User: The target is a GntR family transcriptional regulator from Bacillaceae.

Target sequence: MEIDMQPLEEKAFEFLKEQLIHGEYLPGTLLSENEIANSLNMSRTPVRAAISRLEREGFLETVKNRGILVRDISYKEFLEINQVIYSFQYYLFHLQKPEKLDIDVKGLEYHLSEQQKCTENNDYLGYAKHSALFLRTMISGTNNQEMLKIIDGFFDRIIRFAIVNYIRTPHHSHYSANETNQKLLEALTNEDYDQIKAYLHIYFEKIKKRFS

Starting minibinder: MSEEDDQEILRFMSKTYRFLYRLYRFAKSKGNDKLAKKVQDIINEFVYYWDRFVDRFIKKIRSV

Structure prediction before any mutation:
């Protein structure tokens, strides 16, 4: 007999994280351990453990005697994440020699194409996911596993910030990465590294202006 | 208004949001773009009010 079952904690963690990333809970929502445990048909112990993990990842905050608060991702936090991203992009295009670059252009083309399809279908979650994967694919050109670990460590938070921001700001443009990523890919194909640097700088300044 | 009343209001508002959001996703999954757009407009108005209410409530429960 083979038993390959995830712990109840892992099931609860994956369920809650999925709900958070997909926008089911607005920042400021108070969650109840009991209500979550009942909805998952579990005791409170694995649910409490899952919540503790989500707190460490920055999604939740326990408020003593009140419940579990769904945290907002502050503009400051998002800007700091983007500073890390821009630093990695700077290293890739300013400090590495062009012959050392190992950029998966086909991967970039794929994620941009999917991103654009999601935009045409008004699928913002799919757009945000593929836009993040476009970024990851670009950074993989460094062949630096530590940079990739860092990017993967804030992947879900970037996507959640994008979803919440999309919901909050109906009068803003929300598909701006399509234009930026298309220009980056064209410049990469033409080996126009000065243009790549310019587009990355312009995009980062846009984020700073929008969120600072 | 009491903190318990505010918390109850937040619970009602949270359930209302989740119902609206699920209706939006359902409309999208069925290709009903007209309904999806109308529900999205309702959600955007709701979230504007939600954020202001939550900001006041969070300040109360974090003050000591």
């Amino acid at each position: 007999m083979e038993i390959d079952m995830q712990p109840l904690e892992e099931k609860a963690f994956e369920f809650l994280k999925e709900q958070l990333i997909h926008g089911e809970y607005l920042p400021g929502t108070l969650l109840s351990e009991n209500e979550i445990a009942n909805s998952l048909n579990m005791s409170r112990t694995p649910v409490r453990a899952a919540i503790s993990r989500l707190e460490r990842e920055g999604f939740l905050e326990t408020v003593k005697n009140r419940g579990i608060l769904v945290r907002d991702i502050s503009y400051k936090e998002f800007l700091e994440i983007n500073q890390v991203i821009y630093s990695f992009q700077y290293y890739l295009f300013h400090l590495q020699k062009p012959e050392k670059l190992d950029i998966d252009v086909k991967g970039l083309e794929y994620h941009l194409s999917e991103q654009q399809k999601c935009t045409e279908n008004n699928d913002y979650l799919g757009y945000a996911k593929h836009s993040a994967l476009f970024l990851r694919t670009m950074i993989s050109g460094t062949n630096n596993q530590e940079m990739l670990k860092i990017i993967d460590g804030f992947f879900d938070r970037i996507i959640r910030f994008a979803i919440v921001n999309y919901i909050r700001t109906p009068h803003h443009s929300h598909y701006s990465a399509n234009e930026t990523n298309q220009k980056l890919l064209e410049a990469l194909t033409n080996e126009d590294y000065d243009q790549i640097k310019a587009y990355l700088h312009i995009y980062f300044e846009k984020i700073k202006k929008r969120f600072s | 208004m009491s903190e318990e009343d505010d918390q109850e209001i937040l619970r009602f508002m949270s359930k209302t949001y989740r119902f609206l959001y699920r209706l939006y996703r359902f409309a999208k999954s069925k290709g009903n773009d007209k309904l999806a757009k109308k529900v999205q407009d309702i959600i955007n108005e709701f979230v504007y009010y939600w954020d202001r209410f939550v900001d006041r409530f969070i300040k109360k429960i974090r003050s000591v």

Reply: Every structure and binding effect here is a prediction, as none of these binders has been made or tested.

User: What does Ser14His do in the binder's first helix?

Reply: It is predicted to impair binding. Serine only grazes the target's Thr29, whereas histidine rests against both Thr29 and Tyr25. The binder's Arg18, however, trades its contact with Tyr25 for a salt bridge to target Glu24, and binder Val47 loses target Arg168. The ring may be crowding a useful neighbor. The parent sequence stays as it is.

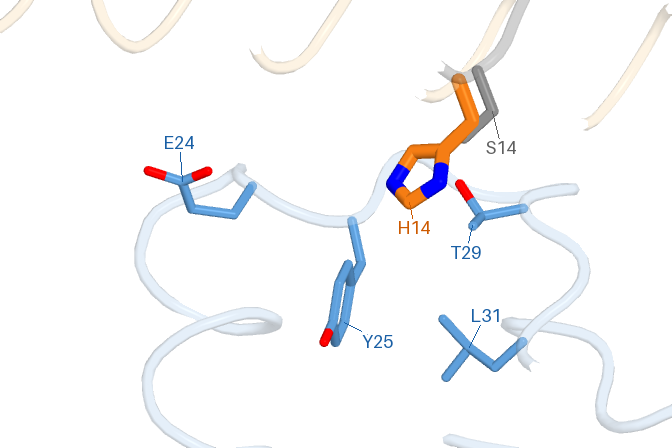
Ser14His near target Glu24, Tyr25, Thr29 and Leu31, with the old side chain gray, the new one orange and target residues blue. The close-ups each come from a single predicted structure, whose polar contacts are dashed; some don't hold up in repeat predictions, and the text doesn't count them.

User: And Lys28Asn, further along that helix?

Reply: This edit is computed to be favorable and joins the parent sequence. Lysine hydrogen-bonds to the backbone of Asn122, in a target loop. Asparagine lies against that residue and bonds to its side chain, so a short amide seems a closer fit.

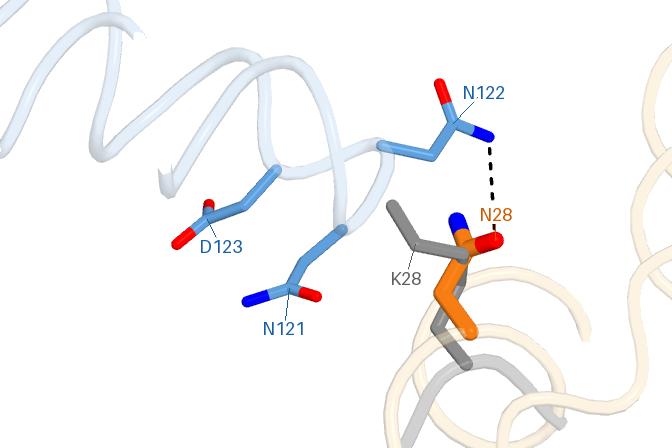
Lys28Asn with target Asn121, Asn122 and Asp123.

User: What about Arg11Phe, Asp33Phe and Val64Arg together?

Reply: The trio is expected to help, and all three carry forward. Binder positions 11 and 64 have no lasting target contact before or after. In the second helix, Phe33 settles against the target's Asn121 and Asn122, where aspartate engaged nothing. Binder Gln7 also adds a hydrogen bond to target Arg66, and binder Tyr21 reaches target Ile167. The ring at 33 is a plausible contributor, but no edit can be credited alone.

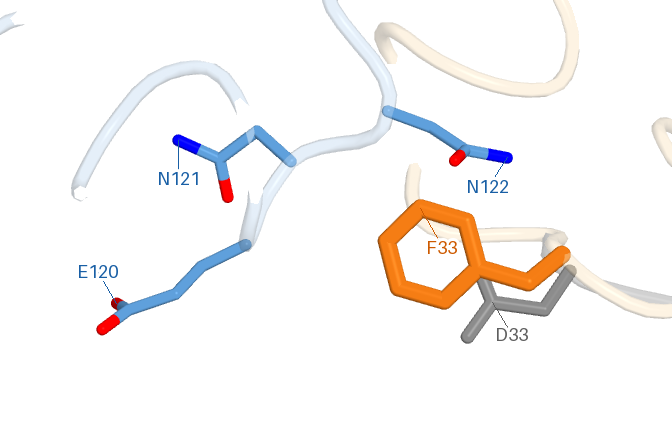
Asp33Phe with target Glu120, Asn121 and Asn122.

User: How does Val54Ser fare in the second helix?

Reply: The variant is less likely to bind, by the model, and is dropped. Both side chains touch the target's Gly28, but with serine the binder's Trp50 loses its hydrogen bond to the backbone of target Pro27. Binder Leu10 and Phe33 also lose contacts, though Ile61 gains one. Glycine leaves an exposed flat surface, which nonpolar valine probably covers better.

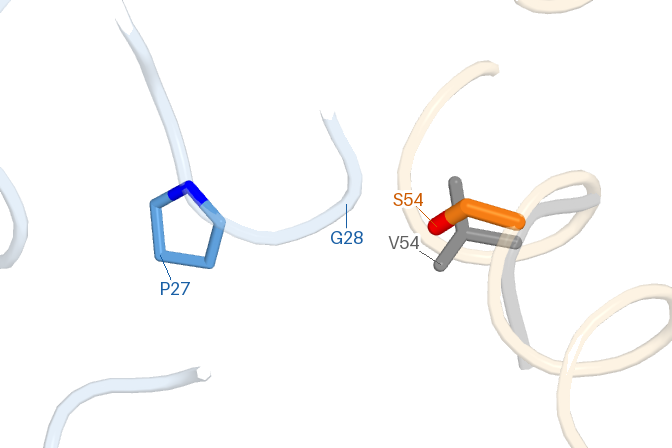
Val54Ser with target Pro27 and Gly28.

User: Suppose Ser14His is combined with Asn28Val and Trp50Lys?

Reply: That combination is computed to be unfavorable, so none of it is kept. His14 touches the target's Tyr25 and hydrogen-bonds to Thr29. Val28 meets target Asp123 but gives up the bond to Asn122. Lys50 only skims the target's Leu26-to-Thr29 stretch, which tryptophan covers closely. Any of the three could share the blame.

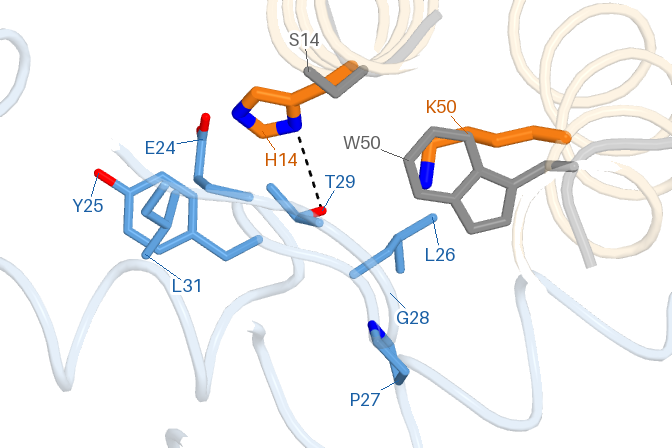
Trp50Lys and Ser14His with target Glu24 through Thr29 and Leu31.

User: What does Trp50Lys do by itself?

Reply: Alone, it is expected to hurt, and tryptophan stays. The indole lies across the target's Leu26, Gly28 and Thr29 and donates a hydrogen bond to the Pro27 backbone. Lysine keeps only glancing contacts there, and binder Phe57 loses target Leu30. Despite a few gains elsewhere, a thin, flexible chain apparently cannot replace the broad ring.

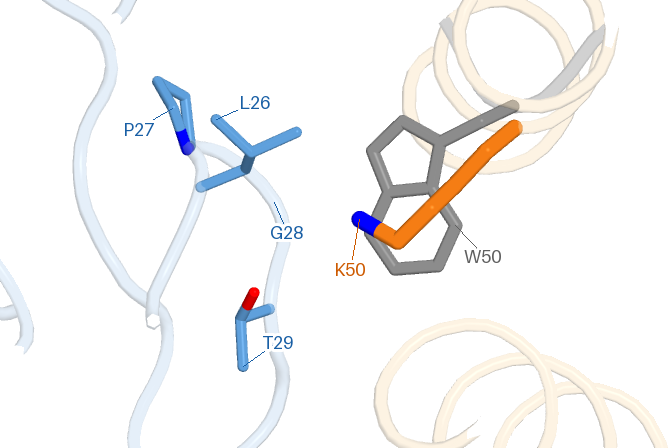
Trp50Lys with target Leu26, Pro27, Gly28 and Thr29.

User: And Trp50Ile?

Reply: It is predicted to impair binding severely and is set aside. The model finds no reliable placement for this binder, so new contacts cannot be described. Isoleucine lacks the indole's breadth and its hydrogen-bond donor, which suggests that being hydrophobic is not enough here.

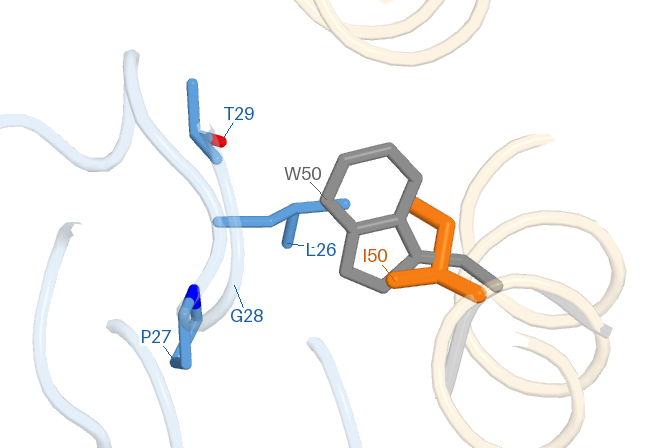
Trp50Ile laid onto the parent's pose, with target Leu26, Pro27, Gly28 and Thr29.

User: What happens with Glu3Gln, near the binder's N-terminus?

Reply: The prediction is essentially unchanged, so the parent sequence keeps glutamate. Its salt bridge with the target's Arg66 becomes a hydrogen bond and close contact from glutamine. A neutral polar partner seems to serve that arginine about as well.

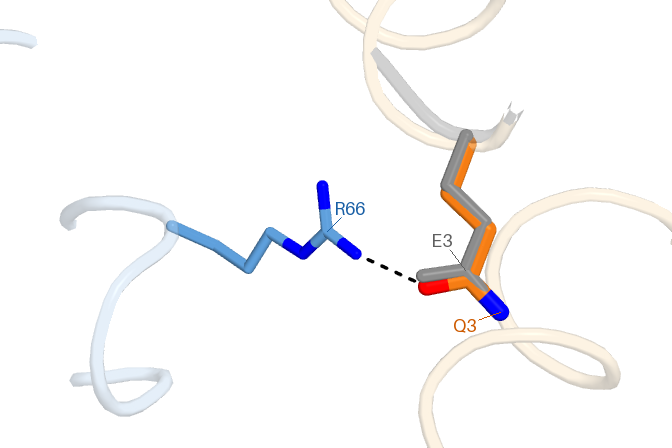
Glu3Gln with target Arg66.

User: How about Arg18Tyr in the first helix?

Reply: By the model, this variant is far less likely to bind, and it is discarded. Arginine runs along the target's Glu24 and Tyr25, while the tyrosine variant has no dependable pose. A flexible, positive chain may suit this acidic spot better than a rigid ring, though no new contacts are available to confirm that.

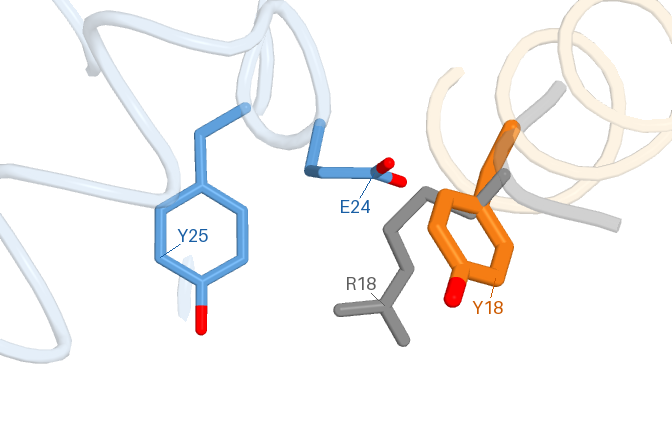
Arg18Tyr with target Glu24 and Tyr25.

User: What does Asn44Tyr do in the second helix?

Reply: It is predicted to improve binding and enters the parent sequence. Asparagine touches only the target's Pro170, whereas tyrosine spans Arg168, Pro170 and His171. Binder Gln40 gains contact with Pro170 too. Aromatic rings stack well against proline, arginine and histidine, which likely explains the gain.

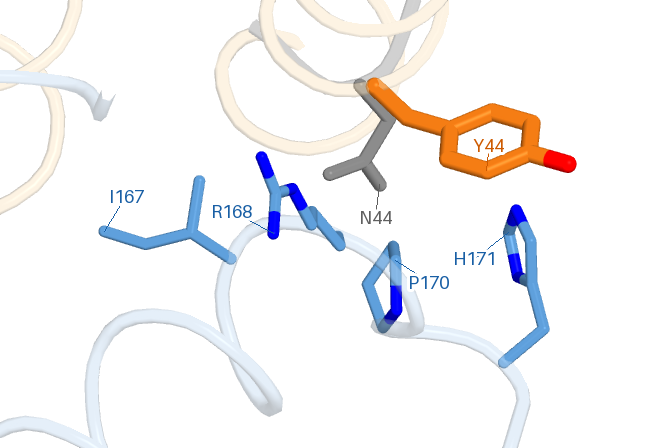
Asn44Tyr with target Ile167, Arg168, Pro170 and His171.

User: And Met13Leu in the first helix?

Reply: It is computed to be about neutral and is not adopted. Neither side chain makes a lasting contact with the target, so exchanging similar nonpolar residues here has little to alter.

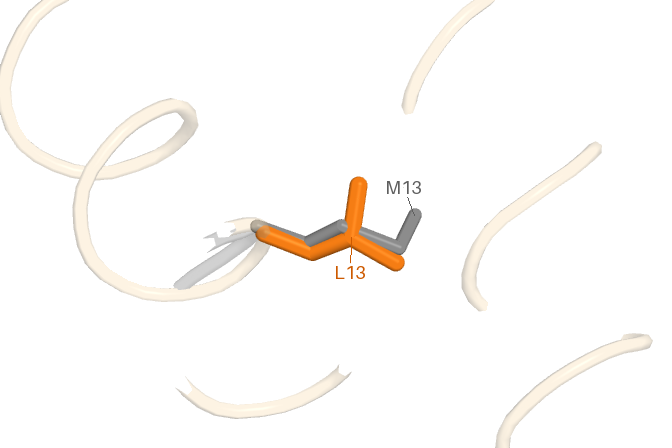
Met13Leu, with no target residue near enough to draw.

User: What about Trp50Glu?

Reply: This edit is expected to hurt badly, so Trp50 remains. Glutamate holds none of tryptophan's contacts with the target's Leu26 through Thr29. A carboxylate is presumably costly to bury there, and it cannot donate a hydrogen bond to the Pro27 carbonyl.

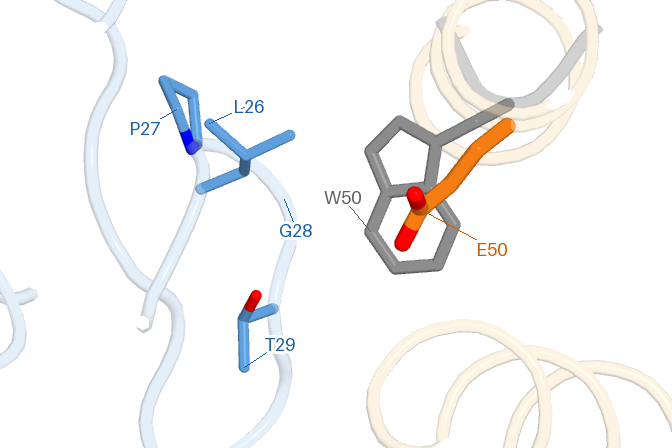
Trp50Glu with target Leu26, Pro27, Gly28 and Thr29.

User: How does Arg25Gln fare in the first helix?

Reply: Predicted binding hardly moves, and the parent sequence is unchanged. Arginine forms a salt bridge with the target's Glu24, while glutamine merely brushes Glu24 and His22. The bridge may be dispensable because the binder's Arg22 also pairs with that glutamate.

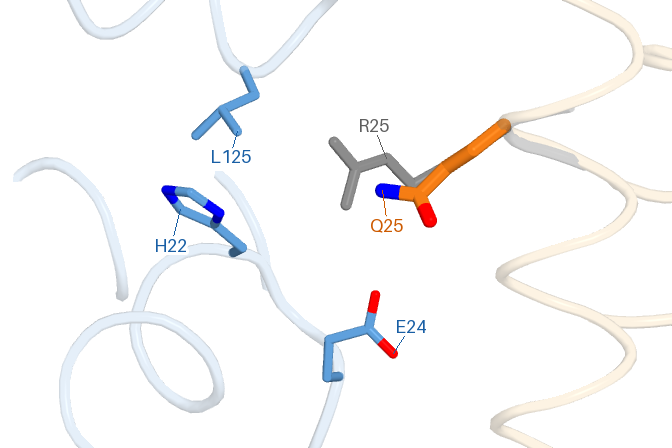
Arg25Gln with target His22, Glu24 and Leu125.

User: What if Gln7Ala, Ser14His and Arg25Lys come together?

Reply: The set is computed to be unfavorable and is left out. Alanine loses glutamine's hydrogen bonds to the target's Arg66 and most of its contact with Leu30. His14 again meets target Tyr25 and Thr29, while binder Arg18 loses Tyr25. Lys25 preserves the bridge to target Glu24, making the other two edits likelier causes, though their shares are unknown.

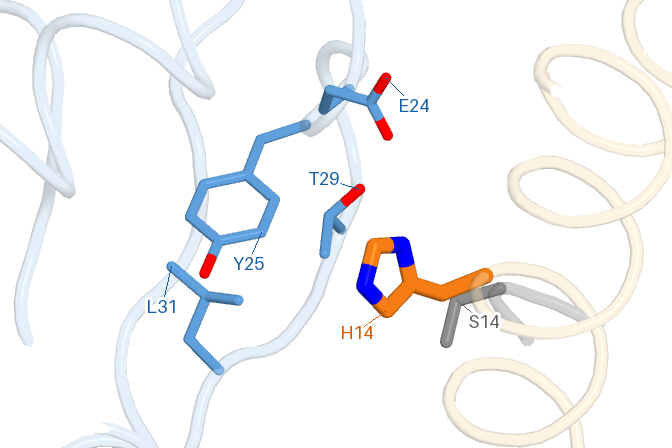
Ser14His with target Glu24, Tyr25, Thr29 and Leu31.

User: And Arg18Leu with Tyr21Glu and Phe57Val?

Reply: Together they are predicted to impair binding greatly, and none is retained. Leu18 loses the target's Glu24 and Tyr25. Glu21 gives up tyrosine's hydrogen bond to the target's His22 backbone and its contacts with His22, Gly23, Glu24 and Ile167. Val57 leaves target Leu30 and only grazes Gly28. The whole binder shifts, perhaps because several anchors vanish at once, so the edits cannot be judged separately.

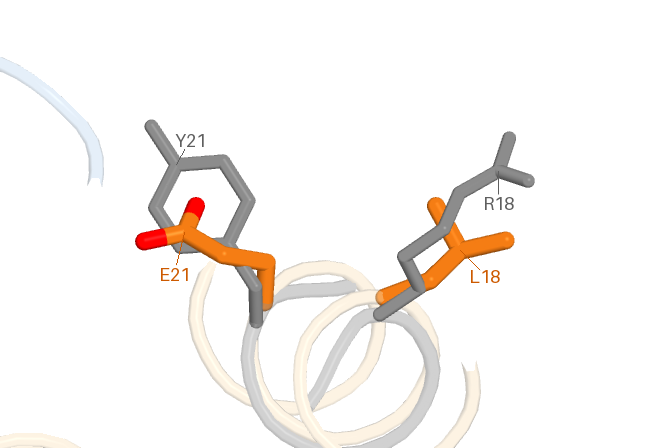
Tyr21Glu and Arg18Leu with the parent laid onto the variant's pose, and no target residue near enough to draw.

User: Which design comes out best overall?

Reply: The one carrying Arg11Phe, Lys28Asn, Asp33Phe, Asn44Tyr and Val64Arg. By the model, it is far more likely to bind than the starting design, and its interface is predicted with confidence.

Final sequence: MSEEDDQEILFFMSKTYRFLYRLYRFANSKGNFKLAKKVQDIIYEFVYYWDRFVDRFIKKIRSR

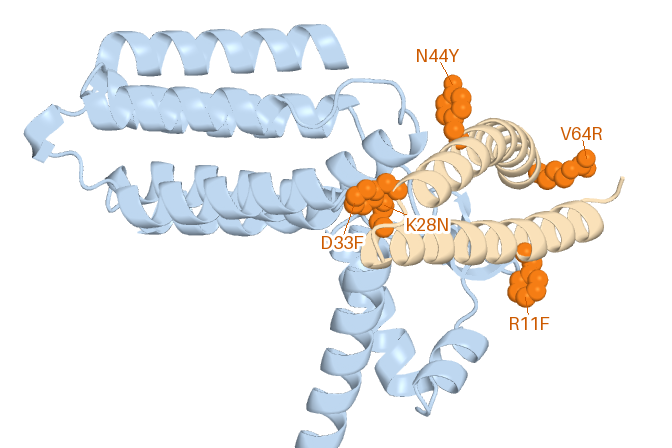
The final complex, with the target pale blue, the binder pale orange and side chains that differ from the start as orange spheres.

User: What does this target want from a binder?

Reply: The predictions favor close coverage of the target's His22-to-Leu30 stretch. That means tryptophan at binder position 50, offering a broad ring and a hydrogen bond, nonpolar valine at 54 over target Gly28, and arginine at 18 along target Glu24 and Tyr25. The binder's Tyr21, Phe57 and Gln7 also look worth keeping, although they change only in combinations.

Around that core, the model prefers an aromatic ring at binder position 44 against the target's Arg168, Pro170 and His171, and a short amide at 28 beside target Asn122. Phenylalanine at 33 may add to this. Binder positions 3 and 25 tolerate glutamine, and 13 tolerates leucine. The predictions argue against lysine, isoleucine or glutamate at 50, serine at 54, tyrosine at 18 and histidine at 14, even though that histidine adds contacts of its own.